The target was the RNase III domain of Ribonuclease 3 from Chloroflexus aurantiacus.

Target sequence: LAELERAIGITFRDRTLLQTAFMHRSLFNEQPHLLNHLTDNERLEFLGDSVLHFVTTTWLFETFPDQDEATLTNWRAALVSTKGLAECAAQFNLGQYAYLSRGEDNPGGRSRQKLLADLFEALVGAIYLDQG

Starting minibinder: NDDEEEDKYVKKLLKQAKKALKKAAKKAGFEGGESEEEDVFRFLLSILSKRFGGWSPKFLKLFALMILFVLFGFFDEDADPEHLERIFQRSLQ

Predicted starting complex, target first:
Amino acid sequence: LAELERAIGITFRDRTLLQTAFMHRSLFNEQPHLLNHLTDNERLEFLGDSVLHFVTTTWLFETFPDQDEATLTNWRAALVSTKGLAECAAQFNLGQYAYLSRGEDNPGGRSRQKLLADLFEALVGAIYLDQG
Amino acid sequence: NDDEEEDKYVKKLLKQAKKALKKAAKKAGFEGGESEEEDVFRFLLSILSKRFGGWSPKFLKLFALMILFVLFGFFDEDADPEHLERIFQRSLQ
Repeated sequence: LAELERAIGITFRDRTLLQTAFMHRSLFNEQPHLLNHLTDNERLEFLGDSVLHFVTTTWLFETFPDQDEATLTNWRAALVSTKGLAECAAQFNLGQYAYLSRGEDNPGGRSRQKLLADLFEALVGAIYLDQG
Repeated sequence: NDDEEEDKYVKKLLKQAKKALKKAAKKAGFEGGESEEEDVFRFLLSILSKRFGGWSPKFLKLFALMILFVLFGFFDEDADPEHLERIFQRSLQ
């Protein structure tokens, strides 16, 4: 994870937030006892999704005062799409840091678009809480 | 099929947004950098910094990079993602 912090230029004050962002639900479905000490990343995904949408909405509004709401809504959906977020996650190799069940950790599993997009959202949520 | 039609629609939207963003950046005076992508990155960051000035500057740079990746990496088949990342990494220094 230190390699990731260097790559994004952010040093976490609370490393637990960064770790949690990579705790995929499948790990806890396979090993429920880990919930005694760890938590999955789904609440961070929930938060990060809102942060991404809010920042993107604000940026679009400010940049394009001449575009109507329907256009901005369509552009936001395209900008904050599963495919787009997965591409961003792949550029930072986020999949390599994920904690997955054995069934999910198969050839190509760490590169799945849904997983990568969720990791990026969770990472954004973690950064927001730690730095924001 | 439905996935192919959605991809075409999304690419069309991103092409429109990219064109509008390039035009907005140039109109705002962001030009003459090493590349058009760098000019756009600086423009994006200026807008984010104006509205989110209390947020971590490095977090805002990550948002600017995300937008750059989606618009220039996803849409443009000739895109150089390493070039985009170099722009970001230089901004962190």

All structures and binding effects here are computed, not measured, and may be mistaken.

The first mutant of the binder, A17→L + K58→N, was predicted to bind slightly more tightly and became the parent. On helix 1, alanine had reached only target W75, whereas leucine also met F64 and L79, plausibly filling that hydrophobic patch better. On helix 3, asparagine replaced a glancing lysine contact with a hydrogen bond to the backbone of target G9. Either mutation could have supplied the gain.

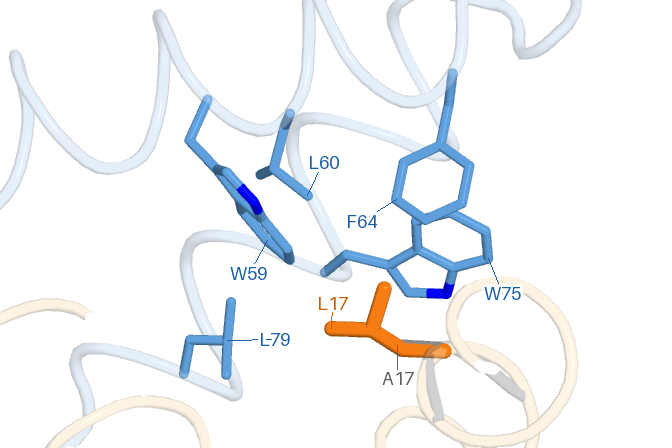
A17→L near target W59, F64, W75 and L79, with the old side chain gray, the new one orange and target residues blue. In every panel, a dashed line is a polar contact in that particular model; a bond that most other predictions lack is treated as absent in the text.

F63→W + F69→T, both on helix 3, left predicted affinity about the same, and the parent was kept. Tryptophan retained target V55 but traded L52 and V124 for W59 and a hydrogen bond to T56. Threonine hydrogen-bonded to target Q91, where the ring had packed. Gains and losses may have balanced.

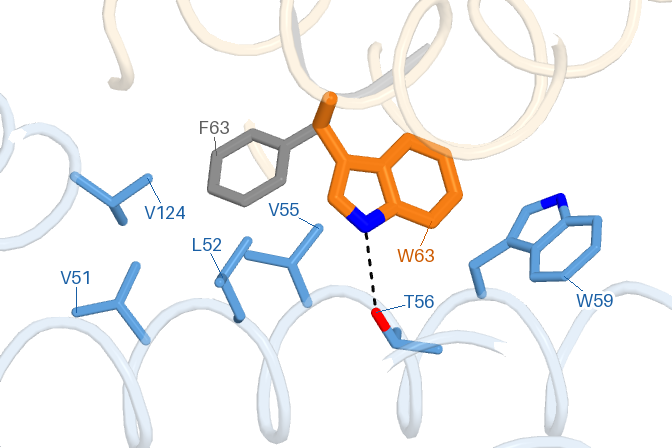
F63→W among target L52, V55, T56, W59 and V124.

F43→N + N58→I was predicted to impair binding and was dropped. Position 43 on helix 2 lost its packing against target T63, while isoleucine, whose side chain cannot hydrogen-bond, exchanged the bond to target G9 for contact with I10. Either loss could have mattered.

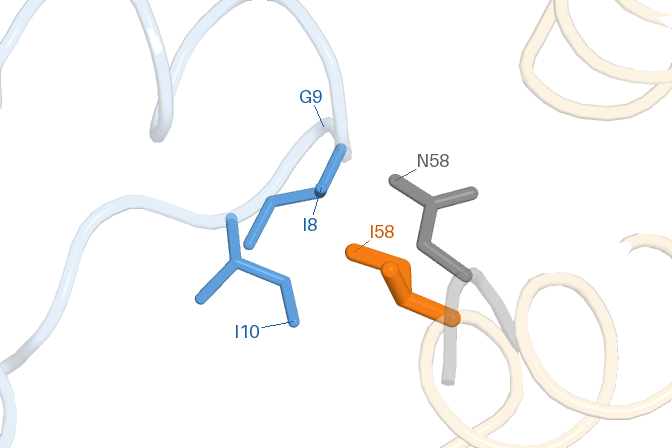
N58→I beside target I8, G9 and I10.

Predicted affinity decreased with W55→G + M66→F. The binder's loop tryptophan had covered target V51, V55, Y128 and G132, and glycine held none of them. On helix 3, phenylalanine kept target C88 and F120 and swapped L52 for L85. Removing the large ring seemed the likelier cause, though it was not tested alone.

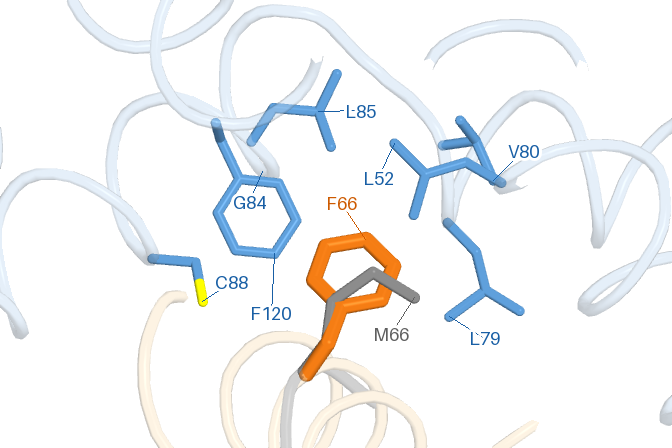
M66→F among target L52, L85, C88 and F120.

The L44→Y + F63→V mutant was predicted to bind more weakly. Tyrosine on helix 2 lay against target W59 as leucine had. Valine, however, only grazed target V55, where phenylalanine had spanned L52, V55 and V124, suggesting that this hydrophobic surface needed a longer reach.

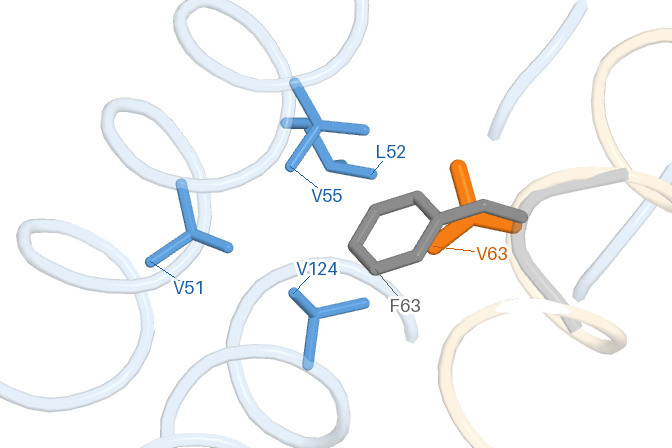
F63→V facing target V51, L52, V55 and V124.

I47→M + F74→S made little difference to predicted binding and was not kept. Methionine on helix 2 retained target E62 while shifting from W59 to T63, and serine on helix 3 touched target E87 instead of K83. Neither original side chain appeared essential.

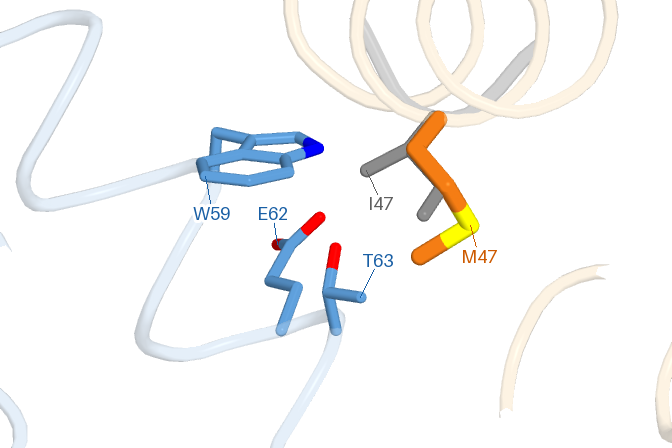
I47→M beside target W59, E62 and T63.

A20→E + L44→I was predicted to stabilize the complex, and both mutations were carried forward. On helix 1, alanine had touched only target F64; glutamate also reached W75, probably by laying its methylene groups along the aromatic rings. Isoleucine preserved the contact with target W59. The added packing offered an explanation, but a better fit at position 44 could also have contributed.

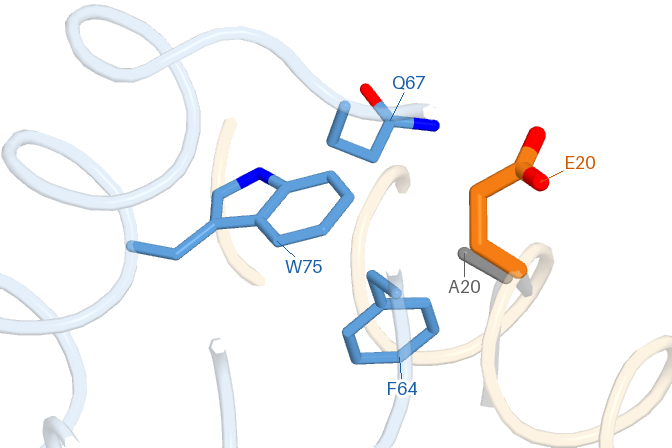
A20→E near target F64, Q67 and W75.

Against this new parent, I47→K + S56→D left predicted affinity essentially unchanged and was set aside. Lysine only brushed target W59 and E62, where isoleucine had packed. In the binder's loop, serine had hardly met target Q131, whereas aspartate engaged it through a backbone hydrogen bond.

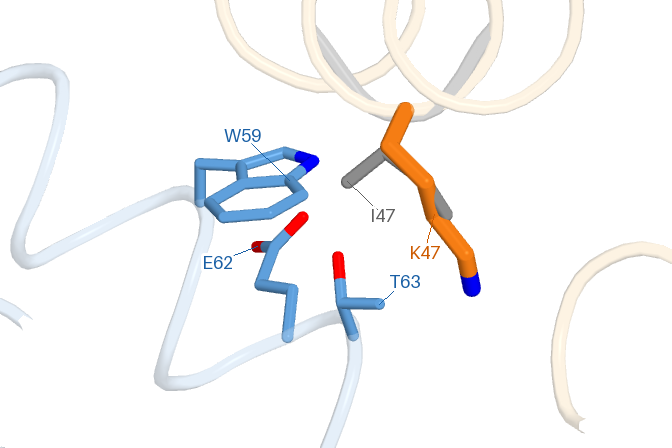
I47→K beside target W59, E62 and T63.

Predicted binding held level with S56→Y + F59→Y, so the parent stayed. Y56 gained packing against target I10 and Q131. On helix 3, Y59 kept the ring contacts with target I127 and Y128 and hydrogen-bonded to the backbone of V124. Binder F69 meanwhile lost target E87 and C88, which may have offset the additions.

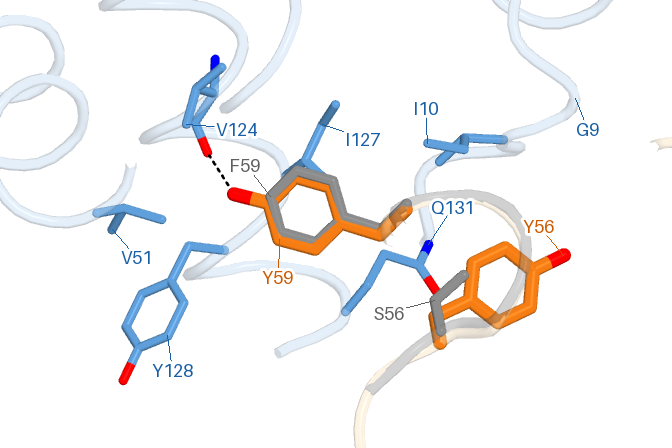
S56→Y + F59→Y near target I10, V124, I127, Y128 and Q131.

L17→R + I47→K was predicted to impair binding severely. Arginine kept target W75 but lost F64 and L79, and the neighboring binder E20 came away from both aromatic rings. Lysine held target W59 but not E62. Since I47→K had been tolerated in another pairing, the likelier cause was the charge placed in the hydrophobic patch around position 17.

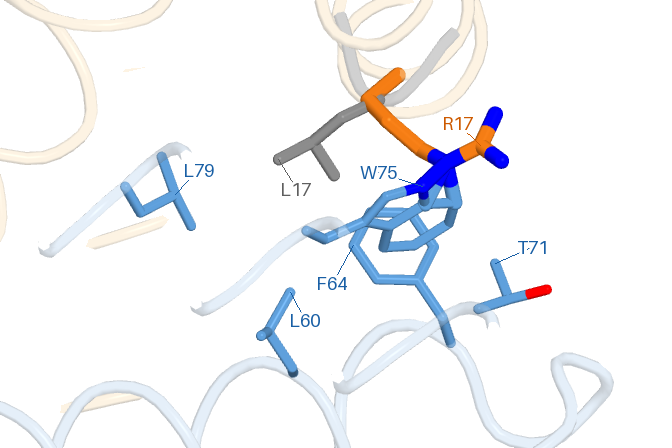
L17→R among target L60, F64, W75 and L79.

With N58→M + F59→K, predicted affinity decreased sharply. Methionine still touched target G9 but lacked the hydrogen bond. Lysine kept target I127 and bonded to the backbone of G132, but gave up V124 and Y128. Replacing a ring with a charge on this nonpolar surface was probably costly, although the change at position 58 may have added to the effect.

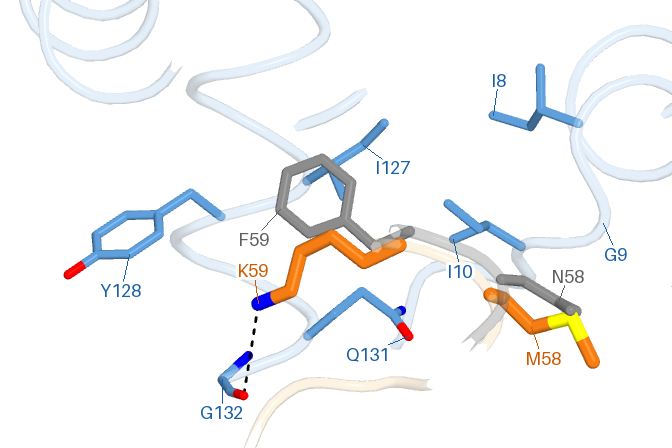
N58→M + F59→K near target G9, I127, Y128 and G132.

The N58→R + F74→A mutant was predicted to bind about as tightly as the parent and did not replace it. Arginine preserved the hydrogen bond to the target G9 backbone. Alanine kept target E87 while losing K83 and G84, again suggesting that the ring at position 74 contributed little.

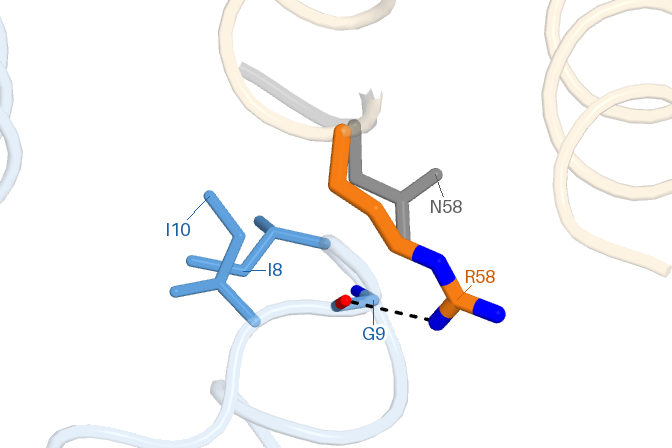
N58→R beside target I8, G9 and I10.

N58→T + M66→H had no clear effect on predicted binding and was not adopted. Threonine rested against target G9 and I10 without the hydrogen bond. Histidine kept target C88 and lost L52 and F120, but bonded to the backbone of L79, which may have compensated for a polar group in hydrophobic surroundings.

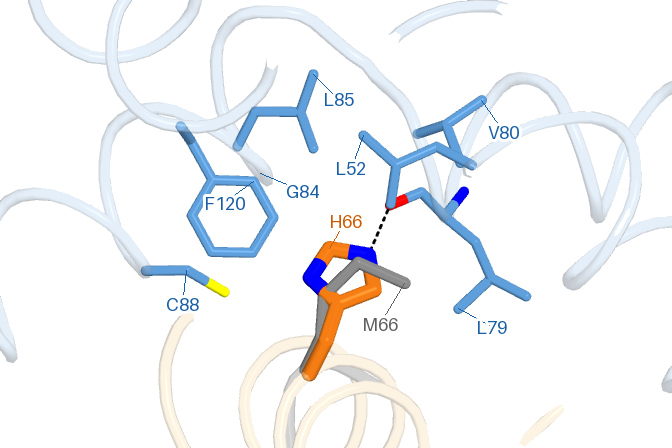
M66→H among target L52, L79, C88 and F120.

Predicted affinity increased with S56→D + L65→F, which became the parent. On helix 3, leucine had contacted only target F92, while the broader phenylalanine covered Q91 as well. Aspartate packed against target Q131 and again made the backbone hydrogen bond. The earlier neutral result with S56→D pointed toward F65, but I47→K could have masked a benefit there.

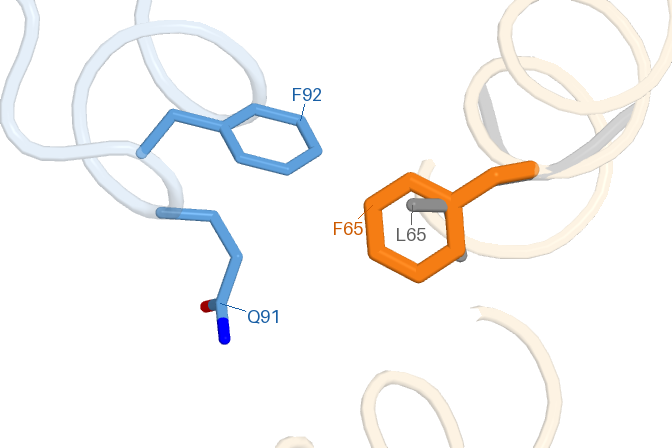
L65→F against target Q91 and F92.

I47→K + E85→F was predicted neither to stabilize nor to destabilize the complex appreciably, and the parent stood. Lysine again loosened the contacts with target W59 and E62. On helix 4, phenylalanine exchanged a hydrogen bond to target Q91 for packing against F92, apparently an even trade.

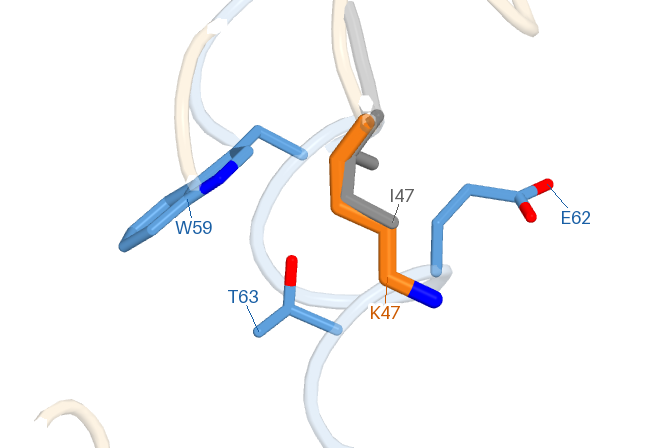
I47→K near target W59, E62 and T63.

W55→H + F69→L was predicted to bind slightly more weakly. Histidine hydrogen-bonded to target Q131 but no longer covered V51, V55 or Y128, and leucine kept target C88 and Q91 while losing E87. Like the glycine mutant, this suggested a preference for a large hydrophobic ring at position 55, without isolating it.

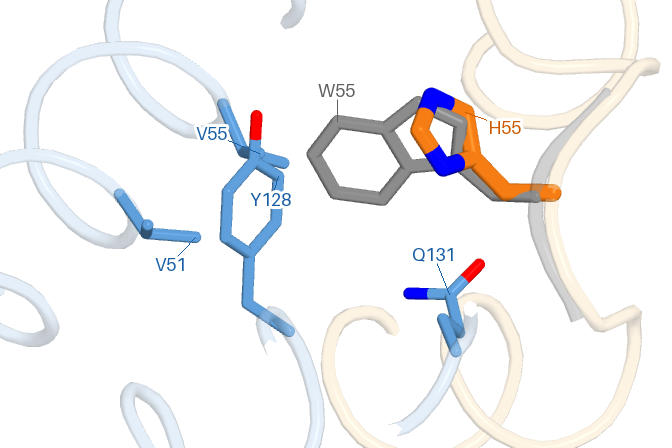
W55→H among target V51, V55, Y128 and Q131.

L21→K + F69→T was predicted to destabilize the complex greatly. Lysine on helix 1 touched the same target residues as leucine, W59 and F64, so its contacts alone did not explain the result. Threonine kept target E87 but lost C88 and Q91. Because F69→T had been tolerated in an earlier pairing, the cost of burying lysine's charge was the more plausible reason.

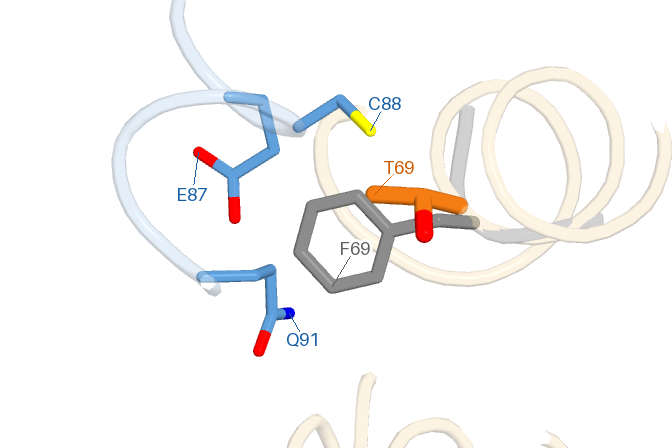
F69→T beside target E87, C88 and Q91.

L17→Y + F69→Q decreased predicted affinity and was dropped. Tyrosine added target W59 and L60 to leucine's contacts, but binder V10 and L13 lost target A78, and binder L14 lost target L79, as though the larger ring had displaced helix 1. Glutamine replaced the packing against target E87, C88 and Q91 with a hydrogen bond to Q91, which may also have hurt.

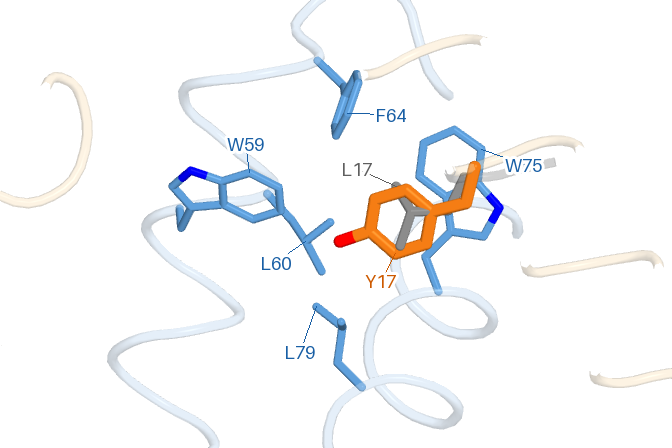
L17→Y among target W59, L60, F64, W75 and L79.

The best design overall carried A17→L + A20→E + L44→I + S56→D + K58→N + L65→F. It was predicted to bind far more tightly than the starting minibinder, and its interface was modelled with confidence.

Final sequence: NDDEEEDKYVKKLLKQLKKELKKAAKKAGFEGGESEEEDVFRFILSILSKRFGGWDPNFLKLFAFMILFVLFGFFDEDADPEHLERIFQRSLQ

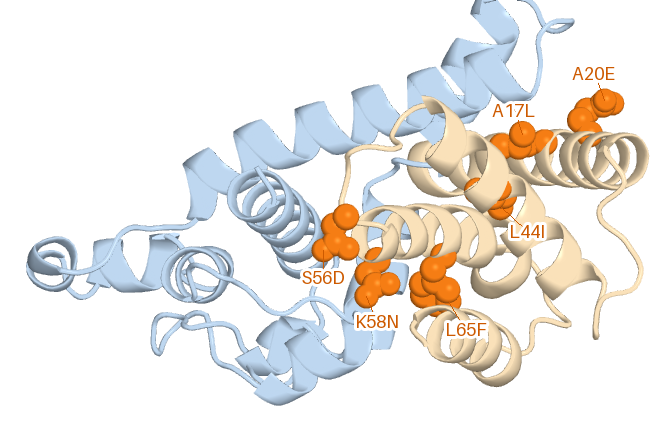
The final complex, with the target pale blue, the binder pale orange and side chains that differ from the start as orange spheres.

The predictions favored a binder that covered this target's hydrophobic surfaces with side chains of matching size. Around target W59, F64, W75 and L79, that meant leucine at binder positions 17 and 21, supported by the pair E20 and I44. Across target V51, L52, V55, V124, I127 and Y128, it meant large rings on the binder: tryptophan at 55, phenylalanine or tyrosine at 59, and phenylalanine or tryptophan at 63. Binder F65 against target Q91 and F92 was favored together with D56 at target Q131, while polar residues at position 58 suited the target's G9 loop.

Binder positions 47 and 74 tolerated varied side chains, and extra contacts or hydrogen bonds did not reliably raise predicted affinity. Although the mutations always came in pairs, the predictions argued against shrinking the rings at 55 and 63 or enlarging position 17 to tyrosine, and most strongly against a positive charge at 17, 21 or 59.